Student: How can a nanobody grip a site where charged, flexible arginines lie beside aromatic and aliphatic side chains? The target is an HTH hxlR-type domain-containing protein from Actinomycetes.

Target sequence: MASRGPLDPRCGIARSLDLLGERWALLVVREALLGHTRFSQFRARLGLSPDVLTARLDSLVAAGVLERSTYREDGARERVEYLLTDAGRNLAPVLAALAVWGDEHDPHPDGAARRFSVAASGEPVRVAFVTGDGHVVEPADVEMVPRAGD

Starting nanobody: QVQLQESGGGLVQAGGSLRLSCAASEHTSDIGVMGWFRQAPGKEREFVAAIFLNDNSPYYADSVKGRFTISRDNAKRTQYLQMSSLKPEDTAVYYCAADDDGMYFTDPSYYDYWGQGTQVTVSS

Backbone model:
Amino acid sequence: MASRGPLDPRCGIARSLDLLGERWALLVVREALLGHTRFSQFRARLGLSPDVLTARLDSLVAAGVLERSTYREDGARERVEYLLTDAGRNLAPVLAALAVWGDEHDPHPDGAARRFSVAASGEPVRVAFVTGDGHVVEPADVEMVPRAGD
Amino acid sequence: QVQLQESGGGLVQAGGSLRLSCAASEHTSDIGVMGWFRQAPGKEREFVAAIFLNDNSPYYADSVKGRFTISRDNAKRTQYLQMSSLKPEDTAVYYCAADDDGMYFTDPSYYDYWGQGTQVTVSS
Repeated sequence: MASRGPLDPRCGIARSLDLLGERWALLVVREALLGHTRFSQFRARLGLSPDVLTARLDSLVAAGVLERSTYREDGARERVEYLLTDAGRNLAPVLAALAVWGDEHDPHPDGAARRFSVAASGEPVRVAFVTGDGHVVEPADVEMVPRAGD
Repeated sequence: QVQLQESGGGLVQAGGSLRLSCAASEHTSDIGVMGWFRQAPGKEREFVAAIFLNDNSPYYADSVKGRFTISRDNAKRTQYLQMSSLKPEDTAVYYCAADDDGMYFTDPSYYDYWGQGTQVTVSS
């Protein structure tokens, strides 16, 4: 039986915060999920200073959430776009859960700013815990347990 | 295609002032940042100042903060660099530049559009 200190290096939540815990990091991902790809688009949407936005974009690329893509039109310099990776797109449920929690526990007087829907049909969706056979489980009935061998 | 033309360079005594202008040949709706760079003989081109067109936010190299002011006249499609308290080390060819985006706005290799340059000479 291995002894573990209070800092478990395998904690996925802690490791995710090391990558995403900076202010604005997940808001950049939100804008990328909305289809924005260029520095000027992110800056216009978020109002960040160039230095702050550059740092967030560089960190998200280093974390494998975004990737830089370059292209050149004839007679012009390379242009840079920031594209979501598969790992980055997998943050959509995380953002949805944060949005729902924020809307419930710190509601804006004008209501929710965003919602999530099935792309093809527009049908609204929500984030839920689901068992292996497809049953939805309420958060109150879910517990976090240590993994086997800990 | 945007063409940039600088004017206002010249010879000035140390402590003096000079105003550089940069006129754009056509509408700059796709331009995110306008910048000023300078190159002294035997040195690399260096960042001086930039202005972001979305909010007119100015940024300056440490060497010119408090002495230089960048501004924009949207109606005239013209950028200005007001230079005050000039020093002999400010002597250089000054270039106006423009970039569609602005992420690496202090790096001259990221600017697509350049003027011809205007000489500023500061005598001691």

Tutor: It has to cover nonpolar surface while compensating polar groups for the water they lose. The site spans helical residues, including target F39, R43 and T54, a loop carrying R77, and the strand residues R79 and Y82. All structures and binding effects here are computed predictions, not measurements. Numbering is sequential along each chain, not by an antibody scheme.

Student: The first trial changes the binder's CDR3: Y to V at position 104 and Y to T at position 111. What happens?

Tutor: The predicted effect is negative, so the starting design remains the running best. Binder Y104 hydrogen-bonds to target R68, which a valine side chain cannot do, while Y111 only grazes target R77. The variant cannot be placed reliably, so its contacts are unknown, and neither substitution can be blamed alone.

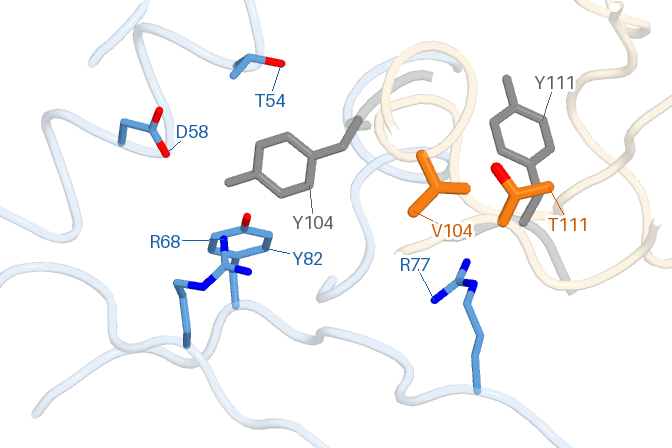
Y to V at position 104 and Y to T at position 111, overlaid on the earlier pose near target R68 and R77, with old side chains gray, new ones orange and target residues blue. Dashes in these pictures mark polar contacts in a single prediction; the text goes by what most predictions agree on, which may be fewer bonds.

Student: What about D to Y at position 101, in CDR3?

Tutor: It is predicted to weaken binding and is dropped. Binder D101 rests against target F39 and hydrogen-bonds to the backbone of S40. The variant has no dependable pose, but a bulky ring may fit poorly so near the target's backbone.

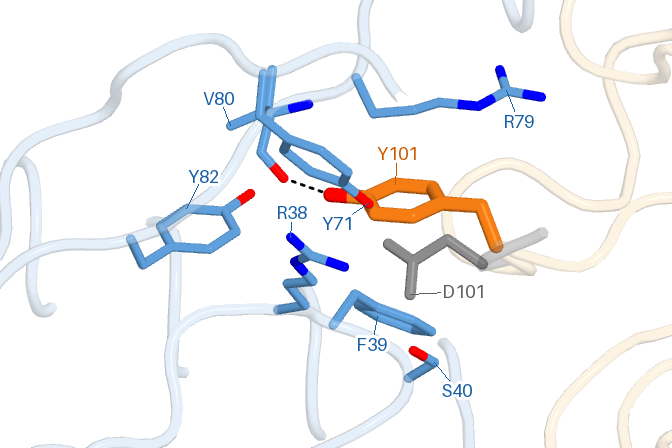
D to Y at position 101, with target R38, F39 and S40.

Student: And M to Q at position 103, in the same loop?

Tutor: This is predicted to strengthen binding and becomes the running best. Binder M103 lies against target F39, T54, L57 and Y82. Glutamine gives up L57 but still touches F39 and T54, and adds hydrogen bonds to T54 and Y82. Its amide probably satisfies hydroxyl groups that methionine, of similar length, merely covers.

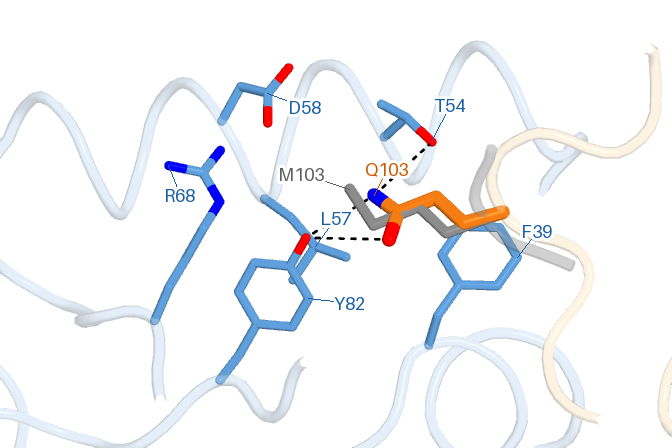
M to Q at position 103, with target F39, T54, L57 and Y82.

Student: What follows from G to V at position 102 with Q to Y at position 103?

Tutor: The predicted effect is strongly negative, and both are discarded. Binder G102 brushes target F39, next to Q103 and its hydrogen bonds. No trustworthy arrangement emerges for the variant. Added bulk, lost backbone flexibility or the missing amide could each contribute.

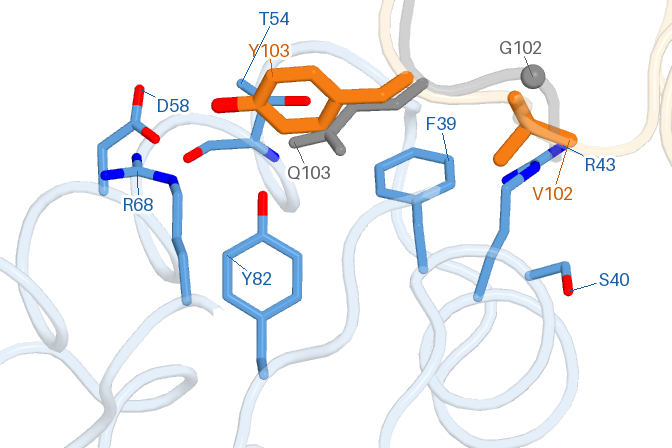
G to V at position 102 and Q to Y at position 103, overlaid on the earlier pose near target F39, T54 and Y82.

Student: How does Y to W at position 111 fare?

Tutor: Predicted binding is about the same, so tyrosine stays. In the running best, binder Y111 makes a backbone hydrogen bond to target R77, whereas tryptophan hardly reaches it. Elsewhere, binder D100 gains a salt bridge to target R38, and D101 trades its hydrogen bond to target S40 for packing. These shifts may cancel.

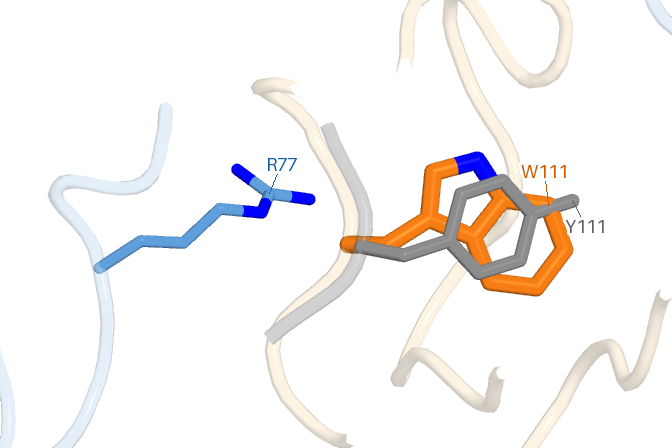
Y to W at position 111, with target R77.

Student: What of D to Q at position 55, in CDR2, with Q to T at position 103?

Tutor: Together they are predicted to weaken binding greatly, and neither is kept. The first removes the charge behind binder D55's salt bridge to target R43. The second may leave too short a side chain to reach target T54 and Y82. With the variant's placement uncertain, both explanations remain inferences.

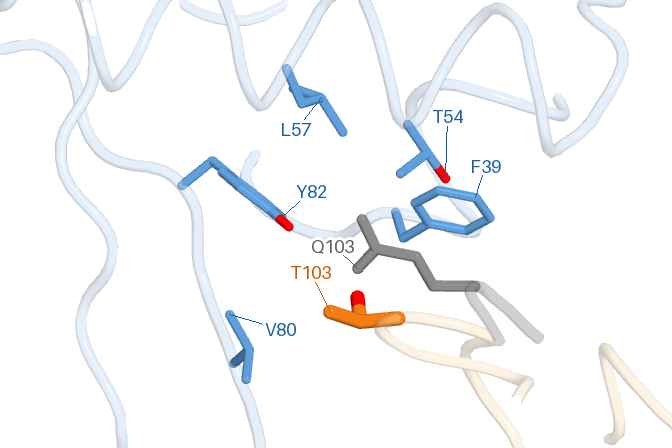
Q to T at position 103, with target F39, T54 and Y82.

Student: And D to N at position 99, in CDR3?

Tutor: The predicted effect is neutral, leaving the running best unchanged. Binder D99 forms a salt bridge with target R79, while asparagine finds no lasting partner. Binder D101 gains a hydrogen bond to target S40, and D112 loses one to the target's R77 backbone. That salt bridge seems dispensable, perhaps because other acidic residues lie near R79.

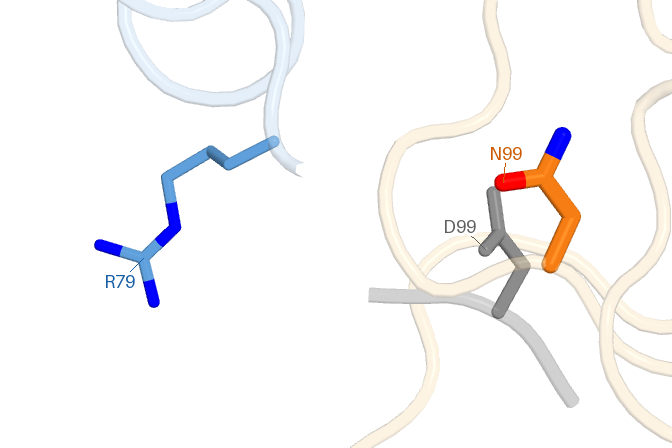
D to N at position 99, with target R79.

Student: The next trial pairs Y to I at position 59, in CDR2, with D to R at position 112, in CDR3. What is the result?

Tutor: The pair is predicted to weaken binding and is set aside. Binder Y59 leans on target P50, and D112 forms salt bridges with target R77 and R79. The new contacts cannot be assigned, though repulsion between arginines and loss of the ring against P50 are both plausible costs.

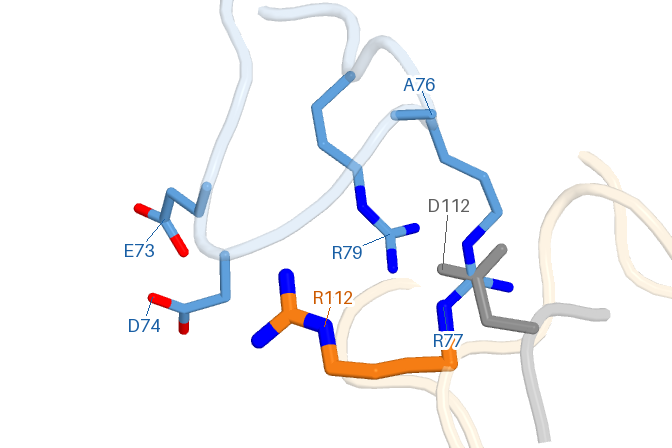
D to R at position 112, with target E73, R77 and R79.

Student: What about G to A at position 32 and M to L at position 34, in CDR1, plus S to A at position 57, in CDR2?

Tutor: The predicted effect is positive, and all three enter the running best. Binder A32 now grazes target S40, position 34 still has no stable contact, and position 57 still only skims target R43. Target R77 gains a salt bridge from binder D99 and a backbone hydrogen bond from Y110, while losing hydrogen bonds with S109 and D112. The loops may settle differently, but the contacts do not clearly explain the gain.

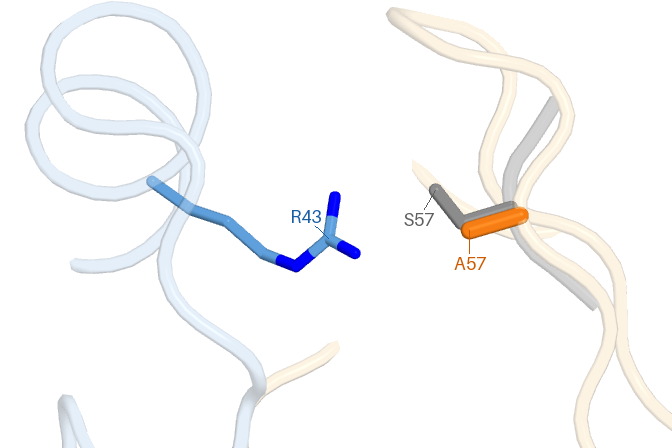
S to A at position 57, with target R43.

Student: And N to Y at position 54, in CDR2, with Y to Q at position 110, in CDR3?

Tutor: Here the predicted effect is negative, so the running best stands. Binder N54 hydrogen-bonds to target R43 and touches A44; tyrosine still touches A44 but bonds to its backbone instead of R43. Binder Q110 keeps the backbone hydrogen bond to target R77 without the ring's packing. Either loss could matter, although binder D112 regains its bond to the R77 backbone.

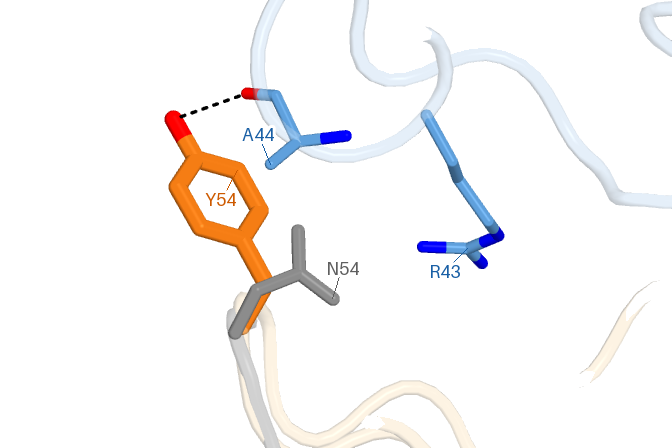
N to Y at position 54, with target R43 and A44.

Student: What happens with N to S at position 54 and D to E at position 100, in CDR3?

Tutor: They are predicted to strengthen binding, and both are carried forward. Serine preserves the contacts with target R43 and A44 using a smaller side chain. Binder E100 retains a backbone hydrogen bond to target S40, but loses the salt bridge to R79 and approaches the negatively charged E73. That looks unfavorable, so the contacts do not account for this result.

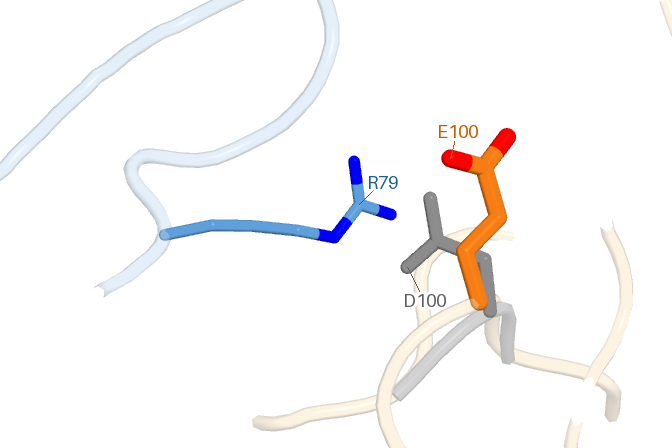
D to E at position 100, with target R79.

Student: How about G to D at position 102 with Q to P at position 103?

Tutor: A large negative effect is predicted, and neither survives. Binder G102 lightly touches target F39 and P50, an unpromising setting for a charge. Proline restricts the backbone and cannot reproduce glutamine's hydrogen bonds to target T54 and Y82. These are possible causes only, since the variant's pose is unresolved.

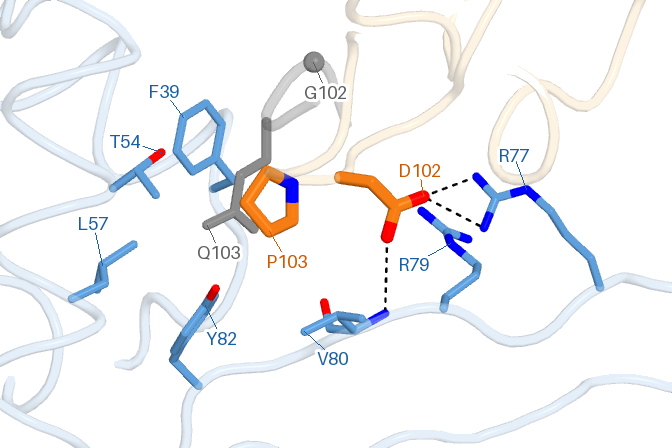
G to D at position 102 and Q to P at position 103, with target F39, T54 and Y82.

Student: What does D to L at position 55 do?

Tutor: It is predicted to weaken binding sharply, so aspartate stays. Leucine lies against target R43 and G47, but the salt bridge to R43 disappears, as does binder S54's hydrogen bond to it. This lone substitution suggests that nonpolar contact is a poor replacement for charge pairing here.

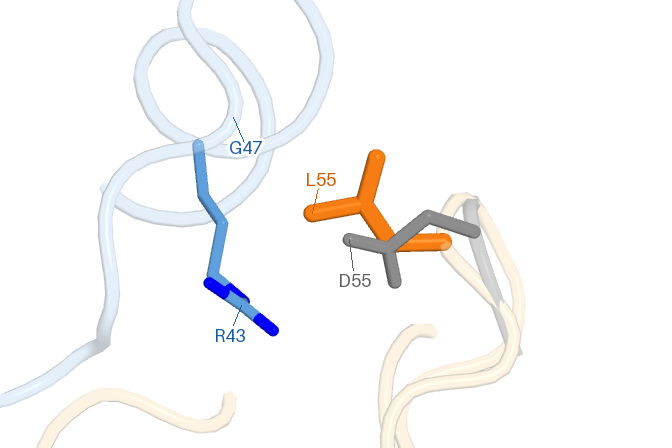
D to L at position 55, with target R43 and G47.

Student: And A to G at position 32, S to F at position 54 and Q to P at position 103?

Tutor: The predicted effect is heavily negative, and the running best holds. Binder A32 has only a faint contact with target S40 to lose. The other substitutions remove side chains that hydrogen-bond to target R43, T54 and Y82, which may matter more, but the variant gives no reliable pose to inspect.

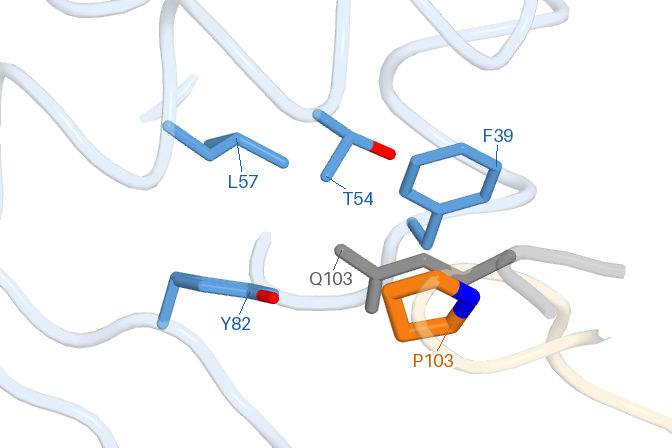
Q to P at position 103, with target F39, T54, L57 and Y82.

Student: What comes of S to L at position 54, Q to Y at position 103 and S to V at position 109, in CDR3?

Tutor: This set is predicted to weaken binding greatly and is rejected. Binder L54 touches target R43 and A44 without the hydrogen bond. Y103 nestles against target F39, V80 and Y82, and bonds to R68 instead of T54 and Y82. Position 109 only grazes target R77 either way. Binder D101 gains contacts with target F39 and S40, and E100 escapes target E73, yet these apparently cannot offset the lost hydrogen bonds.

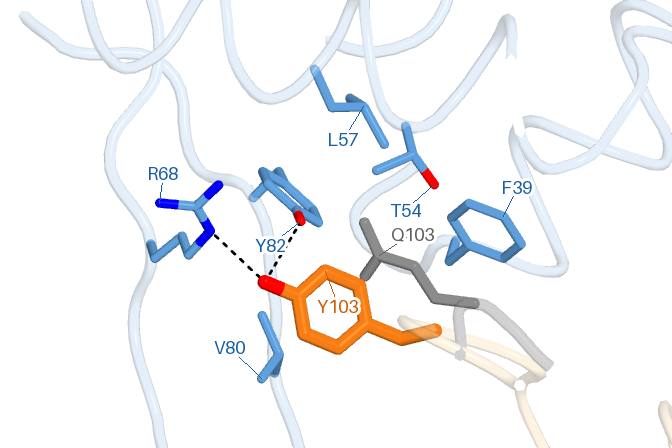
Q to Y at position 103, with target F39, R68, V80 and Y82.

Student: And A to P at position 32?

Tutor: Its predicted effect is negative, so alanine remains. Proline presses more fully against target S40, but the backbone hydrogen bonds from binder E100 to S40 and from binder Y110 to target R77 are lost. The rigid ring in CDR1 may displace CDR3.

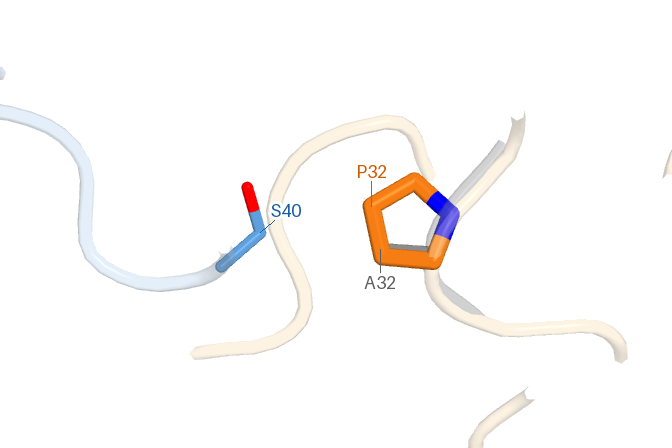
A to P at position 32, with target S40.

Student: What about A to G at position 57, Y to F at position 59 and G to W at position 102?

Tutor: They are predicted to weaken binding by a wide margin, and none is adopted. Binder A57 only skims target R43, but Y59 hydrogen-bonds to it while resting on P50. Phenylalanine lacks that hydroxyl, and tryptophan may crowd target F39 and P50. The variant's placement is too uncertain to check either idea.

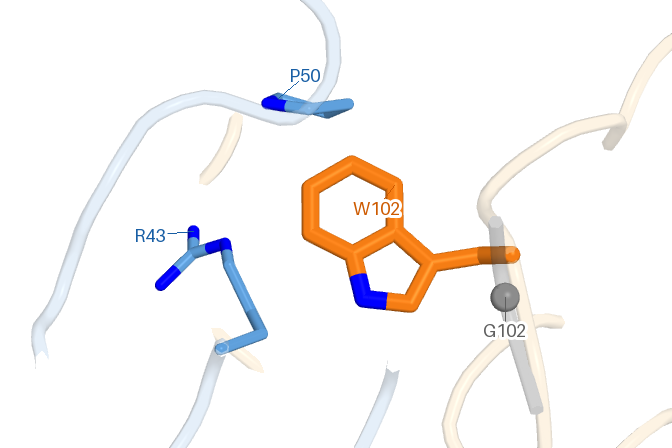
G to W at position 102, with target R43 and P50.

Student: Which design is best overall?

Tutor: The one combining G to A at position 32, M to L at position 34, N to S at position 54, S to A at position 57, D to E at position 100 and M to Q at position 103. It is predicted to bind far better than the start, with moderate confidence in the modelled interface.

Its sequence: QVQLQESGGGLVQAGGSLRLSCAASEHTSDIAVLGWFRQAPGKEREFVAAIFLSDNAPYYADSVKGRFTISRDNAKRTQYLQMSSLKPEDTAVYYCAADEDGQYFTDPSYYDYWGQGTQVTVSS

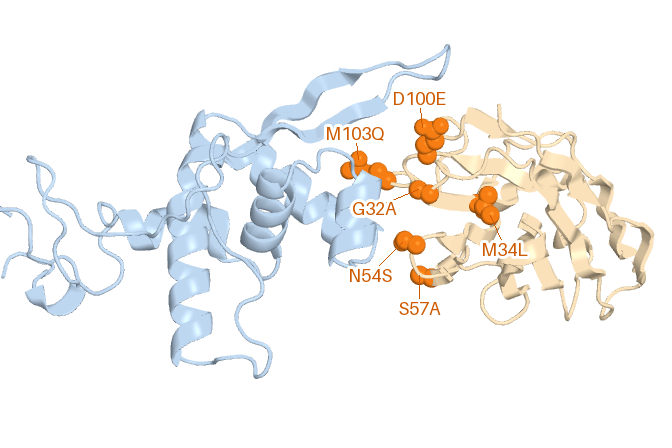
The whole final complex, with the target pale blue, the binder pale orange and side chains that differ from the start as orange spheres.

Student: So what does this target want from a binder?

Tutor: The predictions favor polar partners for target R43: an acidic D55, a small hydrogen-bonding residue at position 54, and Y59. Binder F52, Y59 and F105 supply rings around target P50. At position 103 they favor glutamine, which touches target F39 while bonding to T54 and Y82. Binder D99 and D112 pair with target R77 and R79, and Y110 rests on R77, though D99's charge appears expendable in the one trial that removes it.

They disfavor leucine at position 55, proline at 32 and tyrosine at 101. Replacing G102, putting bulky residues at 54, exchanging Q103 for tyrosine, threonine or proline, and reversing D112's charge also look risky, although that evidence comes only from combined substitutions.